The target was a cupin 2 conserved barrel domain protein from Betaproteobacteria, possibly one domain of a longer chain. Its site combined barrel strands with neighbouring loops. All structures and outcomes here were computed and remain untested by experiment.

Target sequence: MTLLKFFLIAFVLVLPQHGHADDSRKHYYTDIPGIEANVLIKTTTSWNGAKLPSYGEGQPEITIIRYRFAPGASIPMHMHPVINAGVLLQGELHIFTKTGEKISLKAGEPLVELFKEWHYGSNPGVEPVDLIVVYAGTVGTPLTIREK

Starting antibody Fv: VH: QVQLQQSDAELVKPGASVKISCKASGYTSTRIEEHWAKQKPEQGLEWIGYIQPSRGTTKYNEKFKGKATLTADKSSSTAYMQLNSLTSEDSAVYFCKRYLASHWGQGTTLTVSS VL: DIQMTQSPASLSVSVGETVTITCRASENIRNEVAWYQQKQGKSPQLLVYASNHLLDGVPSRFSGSGSGTQYSLKINSLQSEDFGSYYCQHDLSDISTFGGGTRLEIK

The predicted pose of the binder on its target:
């Protein structure tokens, strides 16, 4: 005669631990009336998808430059040994790499520029380009190295 | 570096639709235009259009408006081209490519046969 | 839209010759021109971008030139591996166009 044994398994519901998740709105003050914030870019990569380096050692030196490119103007092939990013205020900027990649940057758009990769920039349009660039460098490191 | 991998060749009947995929790997970015081109056997290249995934903008060659629809899935780094109302004139190899860059997909052969 | 007229449509030449292929745009395209080589059954390969910038790894016998509405690809001292099809492309505006192509054949 086989005895069937029934046992009750108490099922304990584990509720999520009560705590605050990070509210990213507080980092941008969008929880405060009268303040608006639009993230233009948040990235670990430059515009072609290459991973940005770690921040360097040494005394930081921030340089902010406003560039204006007349229609048809271009910058020769160069590279940046420092992390740099910018925002295009006016016009359209075309940037090419030696591997044949291109970005067409339109007014209002951010740019996280290539780090230690050769590139060439031009204004092919009929409007001037107006661009602000922030270079996050260190004392003694040049912002730009031109190709010979 | 970037690599573009397209979906396999398709054999379809007239009047059908197809959706060709182009997956980017390596250095990927939603900020670079993904372009499409058509090439019939023994013929030249024909530009179809582009999509820029982060802007969500598309531009088309007038000849392909209504024929082709370009979309992208940013999370998978994959661009798509849908071709509708297929006829024998749509039989071709279709390429995806980064802008003017060297990075072309391997091509997808479409055969429309009754 | 900007039209690209490429010439010649075909060219029969011998190894060692110099070849010039031209593209004429219907408007000023401000050096936004690329040149591609395509071998039969293969995807096109970039040779020159931005009118005159040679892609790394492309032999120096290739060169691009031009401005405004007229652009050229030159191949000095042609080699046996240079036979195939060549295309120009512009992308100055948000609309792009390929040239009609040039088939380069052995004489």
């Amino acid at each position: 005669m086989t005895l069937l044994k029934f046992f009750l398994i108490a099922f304990v519901l584990v509720l999520p631990q009560h705590g605050h998740a990070d509210d990213s709105r507080k980092h941008y003050y969008t929880d405060i009336p009268g303040i608006e914030a639009n993230v233009l870019i948040k990235t670990t990569t430059s515009w072609n998808g290459a991973k940005l380096p770690s921040y360097g050692e040494g005394q930081p030196e921030i340089t902010i430059i406003r560039y204006r490119f007349a229609p048809g103007a271009s910058i020769p092939m160069h590279m940046h040994p420092v992390i740099n990013a910018g925002v295009l205020l006016q016009g359209e900027l075309h940037i090419f790499t030696k591997t044949g990649e291109k970005i067409s940057l339109k007014a209002g758009e951010p740019l996280v520029e290539l780090f230690k990769e050769w590139h060439y920039g031009s204004n092919p349009g009929v409007e001037p380009v107006d661009l602000i660039v922030v270079y996050a460098g260190t004392v003694g490191t040049p912002l730009t190295i031109r190709e010979k | 570096q970037v690599q573009l991998q397209q979906s396999d060749a398709e054999l379809v009947k007239p009047g059908a639709s197809v959706k060709i995929s182009c997956k980017a790997s390596g250095y990927t970015s939603t900020r670079i235009e993904e372009h499409w081109a058509k090439q019939k056997p023994e013929q030249g290249l024909e530009w179809i259009g582009y999509i820029q995934p982060s802007r969500g903008t598309t531009k088309y060659n007038e000849k392909f408006k209504g024929k082709a629809t370009l979309t992208a899935d940013k999370s998978s780094s994959t661009a798509y081209m849908q071709l509708n109302s297929l006829t024998s004139e749509d039989s071709a190899v279709y390429f995806c490519k980064r802008y003017l860059a060297s990075h072309w997909g391997q091509g997808t052969t479409l055969t429309v046969s009754s | 839209d900007i039209q690209m007229t490429q010439s010649p449509a075909s060219l029969s030449v011998s190894v060692g010759e110099t070849v010039t292929i031209t593209c004429r745009a219907s408007e000023n395209i401000r050096n936004e021109v690329a040149w591609y080589q395509q071998k039969q059954g293969k995807s096109p390969q970039l040779l020159v971008y931005a009118s005159n910038h040679l892609l790394d790894g492309v032999p120096s016998r290739f060169s691009g030139s031009g401005s405004g509405t007229q652009y050229s690809l030159k191949i000095n001292s042609l080699q046996s591996e240079d036979f195939g099809s060549y295309y120009c492309q512009h992308d100055l505006s948000d609309i792009s166009t390929f040239g009609g192509g040039t088939r380069l054949e052995i004489k």

Numbering is sequential along each chain. Antibody residues are marked HC (heavy chain) or LC (light chain), and unmarked residues belong to the target. Initially, HC lay against the W47 to A50 loop and the stretch from T99 to P110, while LC covered H94, F96, Y120 and P124.

## Round 1

With T to F at HC position 28, A to E at HC position 101 and L to G at LC position 55, predicted engagement with the target faded sharply. HC A101 had formed a backbone hydrogen bond with G100, LC L55 had rested against T99, and HC T28 had grazed N48 and G49. The variant could not be placed reliably, so its contacts offered no explanation.

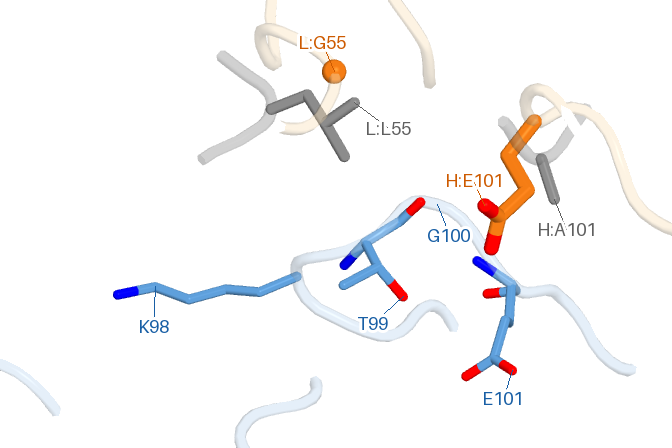
A to E at HC position 101 and L to G at LC position 55 near K98 to E101, with old side chains gray, new ones orange and target residues blue. Throughout, dashed lines are the polar contacts of just the one model drawn; the text goes by what most predictions agree on, which may be fewer bonds.

## Round 2

Once Y to K at HC position 27, L to S at HC position 100 and H to W at LC position 53 were introduced, predicted affinity was higher. HC K27 kept the tyrosine's contacts with G49 and A50, added N48 and formed a salt bridge with E101. LC W53 met M77 instead of Y120, while HC position 100 stayed peripheral. Charge pairing and a larger hydrophobic ring plausibly helped, and this variant became the parent sequence.

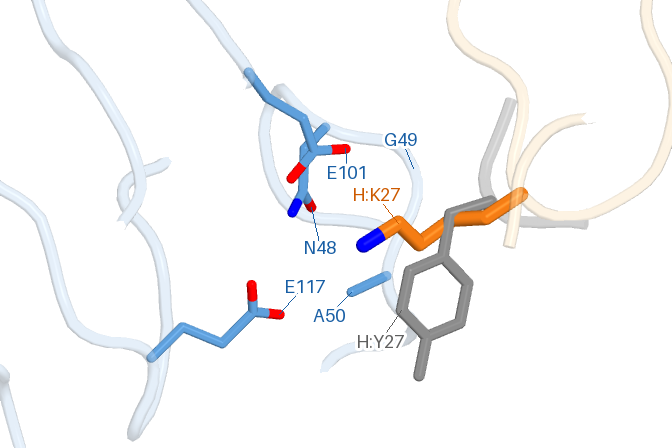
Y to K at HC position 27, with N48, G49, A50 and E101.

## Round 3

The changes Q to K at HC position 52 and A to V at LC position 50 were judged stabilizing for binding in the model. Where glutamine had lacked a lasting contact, HC K52 paired with E109 and hydrogen-bonded to the S104 backbone. LC V50 lay against F96, whereas alanine had met Y120. Either the charge pair or the nonpolar contact could account for the gain, and both mutations were carried forward.

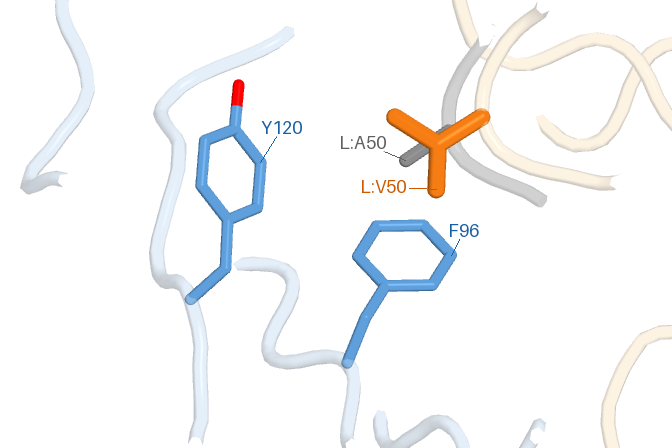
A to V at LC position 50, with F96 and Y120.

## Round 4

With K to Y at HC position 27 and V to A at LC position 50, the binder was predicted to hold the target far more loosely than the parent sequence. HC Y27 retained only G49, losing the E101 salt bridge, and LC A50 scarcely reached F96. At least one of the reverted residues therefore appeared important, and both were kept.

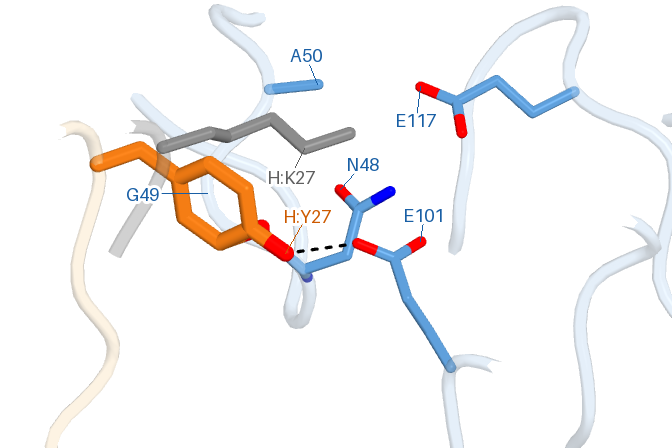
K to Y at HC position 27, with N48, G49, A50 and E101.

## Round 5

With K to R at HC position 52, E to M at LC position 32 and L to G at LC position 55, engagement likely weakened greatly. HC R52 preserved the lysine's bonds but approached the like-charged K106. LC M32 stayed against F96 and P124, yet could not replace the glutamate's hydrogen bonds to H94 and S122 or its salt bridge with K102. LC G55 lost T99. Any of these could have contributed, and none was retained.

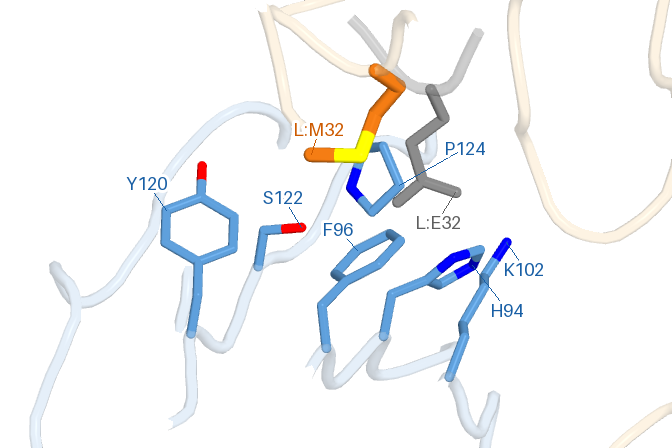
E to M at LC position 32, with H94, F96, K102, S122 and P124.

## Round 6

Once R to Q at HC position 31 and I to H at LC position 95 were in place, expected affinity rose. HC Q31 gave up the arginine's hydrogen bonds to T43, T45 and S46 and lay against I41 and W47. Neither residue at LC position 95 made a persistent contact. A neutral side chain may have suited the hydrophobic patch, though the contacts did not clearly explain the gain. This variant became the parent sequence.

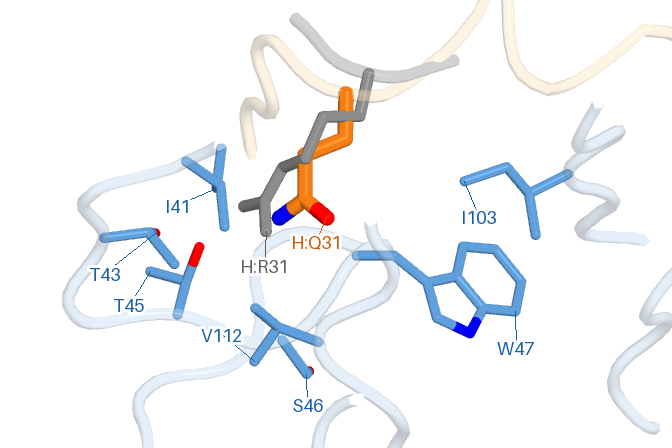
R to Q at HC position 31, with I41, T43, T45, S46 and W47.

## Round 7

The pair S to N at HC position 29 and S to K at LC position 93 was computed to destabilize binding. HC N29 kept the hydrogen bond to the W47 backbone and pressed closer on that residue, while HC Q31 shifted away from I41 and W47. LC K93 lost the serine's hydrogen bonds to E92 and its contact with K106, perhaps repelled by that lysine. The parent sequence stood.

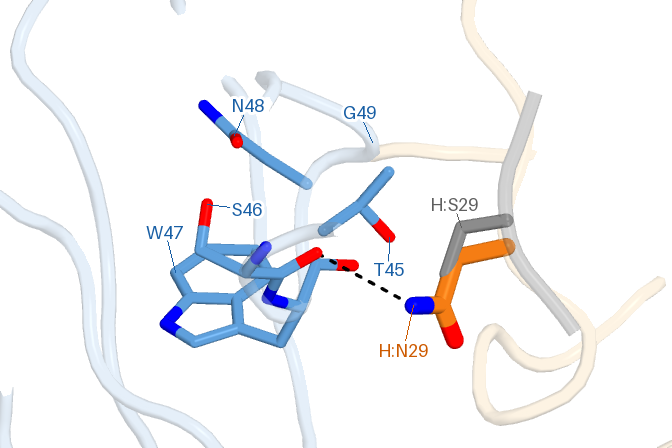
S to N at HC position 29, with T45 to G49.

## Round 8

Carrying S to A at HC position 102 and V to A at LC position 50, the variant was predicted to bind more loosely and was set aside. HC position 102 remained marginal near G100, and LC A50 still reached F96. The smaller side chain may have covered that ring less well, but the contacts changed too little to establish a cause.

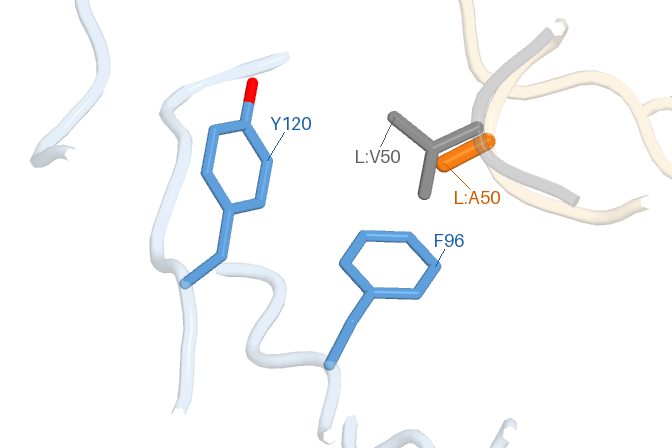
V to A at LC position 50, with F96 and Y120.

## Round 9

Following I to H at HC position 32 and W to Y at LC position 53, modelled engagement declined. HC I32 had nestled against W47 and I103, and the more polar histidine held neither. LC Y53 still met M77 and Y120, although LC Y49 lost its bond to the K98 backbone. Lost hydrophobic contact at HC position 32 was a plausible cause, and neither mutation was kept.

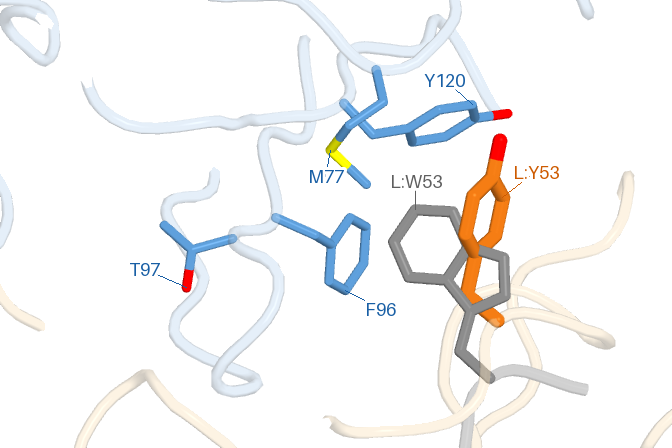
W to Y at LC position 53, with M77 and Y120.

## Round 10

Once T to F at HC position 28 and E to L at LC position 32 were present, predicted affinity was much lower. HC F28, like threonine, only brushed G49. LC L32 remained against H94, F96 and P124 but lost the hydrogen bonds to H94 and S122. As in round 5, this suggested that nonpolar bulk could not replace the carboxylate, although HC F28 had also appeared in the poorly rated round 1. The parent sequence was unchanged.

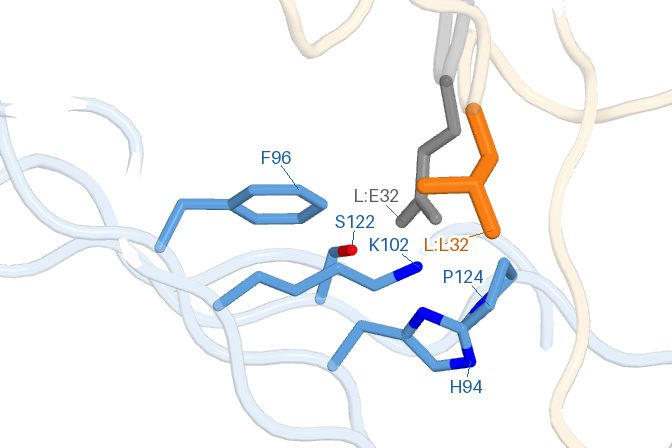
E to L at LC position 32, with H94, F96, S122 and P124.

## Round 11

Together, A to L at HC position 101 and S to N at LC position 93 were predicted to stabilize binding. Alanine had only skimmed G100, whereas HC L101 reached F96 and K102, probably burying more nonpolar surface. LC N93 kept the bond from its backbone to E92 but lost the serine's other contacts, and LC D94 regained a salt bridge with K106. Both mutations entered the parent sequence.

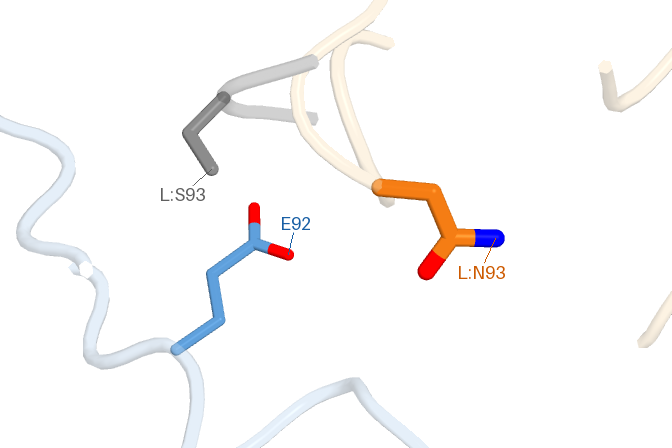
S to N at LC position 93, with E92 and the previous binder overlaid on the new pose.

## Round 12

With W to F at LC position 53 and N to F at LC position 93, the binder was expected to grip the target less tightly. The smaller LC F53 kept Y120 but no longer reached M77. LC F93 exchanged the hydrogen bond to E92 for contact with P124 and G125, which apparently did not offset the losses. Both mutations were dropped.

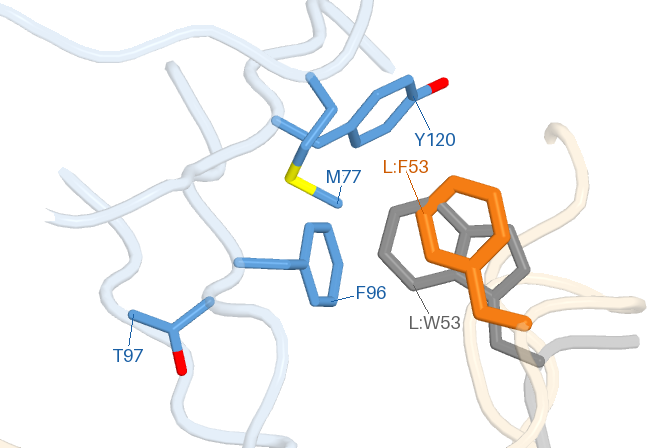
W to F at LC position 53, with M77 and Y120.

## Round 13

With S to R at HC position 100, L to H at LC position 92 and D to W at LC position 94, engagement likely faded. HC R100 left the serine's partner E101 and brought positive charge beside K102. LC H92 kept P124 but lost H94, and LC W94 lay along L105 and K106 without the aspartate's salt bridge. A poorer charge match may have been responsible, and the parent sequence stood.

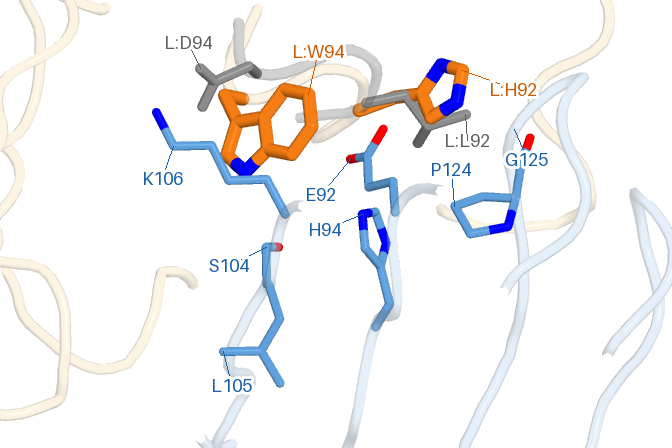
L to H at LC position 92 and D to W at LC position 94, with H94, L105, K106 and P124.

## Round 14

Once R to S at HC position 55 and N to S at LC position 52 were made, predicted affinity was essentially unchanged. HC R55 had by then only grazed L40 and P110, and serine made no lasting contact. LC position 52 was disengaged throughout. Both positions appeared peripheral, and the parent sequence was retained.

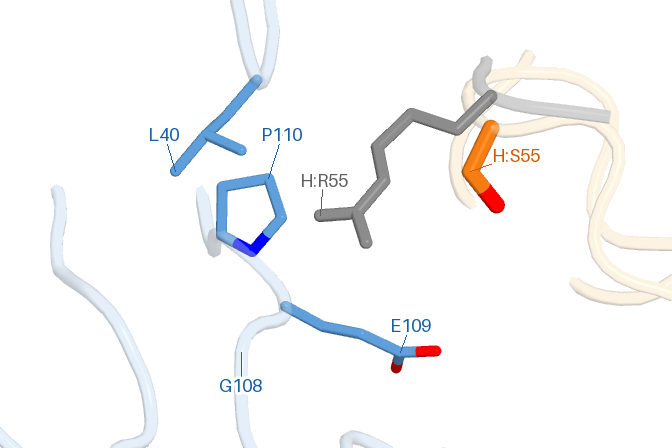
R to S at HC position 55, with L40, E109 and P110.

## Round 15

The combination of L to Q at HC position 101, E to T at LC position 32 and D to W at LC position 94 was rated destabilizing for predicted binding. HC Q101 withdrew from F96 and K102. The short LC T32 kept only P124, losing its bonds to H94 and S122. LC W94 spread across E92 and S104 to K106 but forfeited the salt bridge. The effects could not be separated, and no mutation was kept.

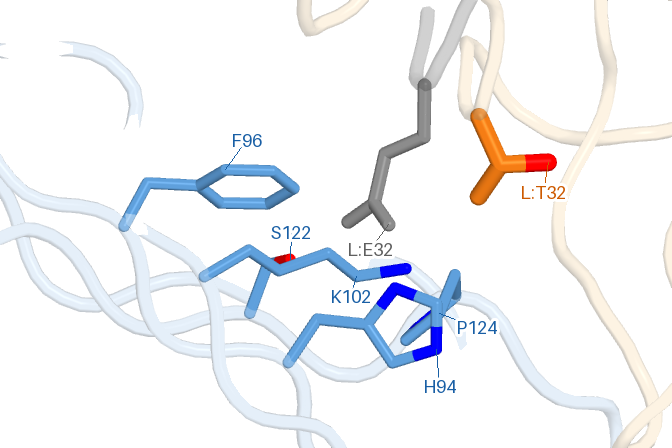
E to T at LC position 32, with H94, F96, S122 and P124.

## Final design

The round 11 variant was the best overall, with a confidently modelled interface and far better predicted binding than the start. It had acquired HC K27, Q31, K52, S100 and L101, and LC V50, W53, N93 and H95.

Final sequence: VH: QVQLQQSDAELVKPGASVKISCKASGKTSTQIEEHWAKQKPEQGLEWIGYIKPSRGTTKYNEKFKGKATLTADKSSSTAYMQLNSLTSEDSAVYFCKRYSLSHWGQGTTLTVSS VL: DIQMTQSPASLSVSVGETVTITCRASENIRNEVAWYQQKQGKSPQLLVYVSNWLLDGVPSRFSGSGSGTQYSLKINSLQSEDFGSYYCQHDLNDHSTFGGGTRLEIK

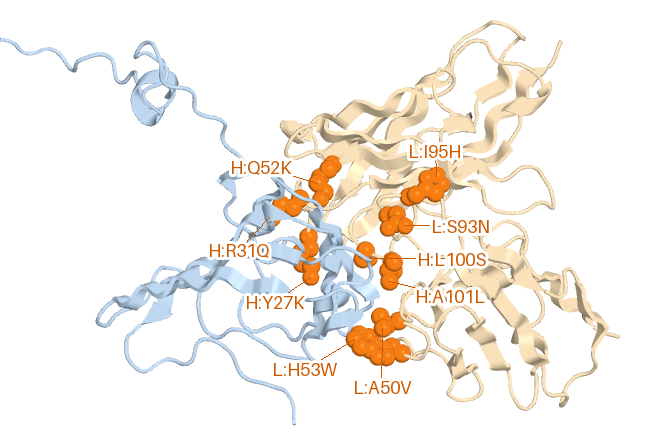
The final complex, with the target pale blue, the binder pale orange and side chains that differ from the start as orange spheres.

Because mutations were always combined, individual contributions remained inferences. The predictions favored complementary charges: HC K27 against E101, HC K52 against E109, LC D91 against K102, and HC E33 and LC D94 against K106. They favored hydrophobic side chains at LC position 50 and HC position 101 over F96, isoleucine at HC position 32 beside W47, and tryptophan at LC position 53 spanning M77 and Y120. Polar anchors included LC E32 bonding to H94 and S122, LC Y49 to the backbone around K98, and HC S29 to the W47 backbone, with neutral HC Q31 alongside.

The predictions argued against replacing LC E32 or D94, shrinking LC V50, W53 or L55, and placing phenylalanine at HC position 28. They also disfavored lysine or phenylalanine at LC position 93, where small polar residues preserved the bond to E92, and added positive charge beside K102.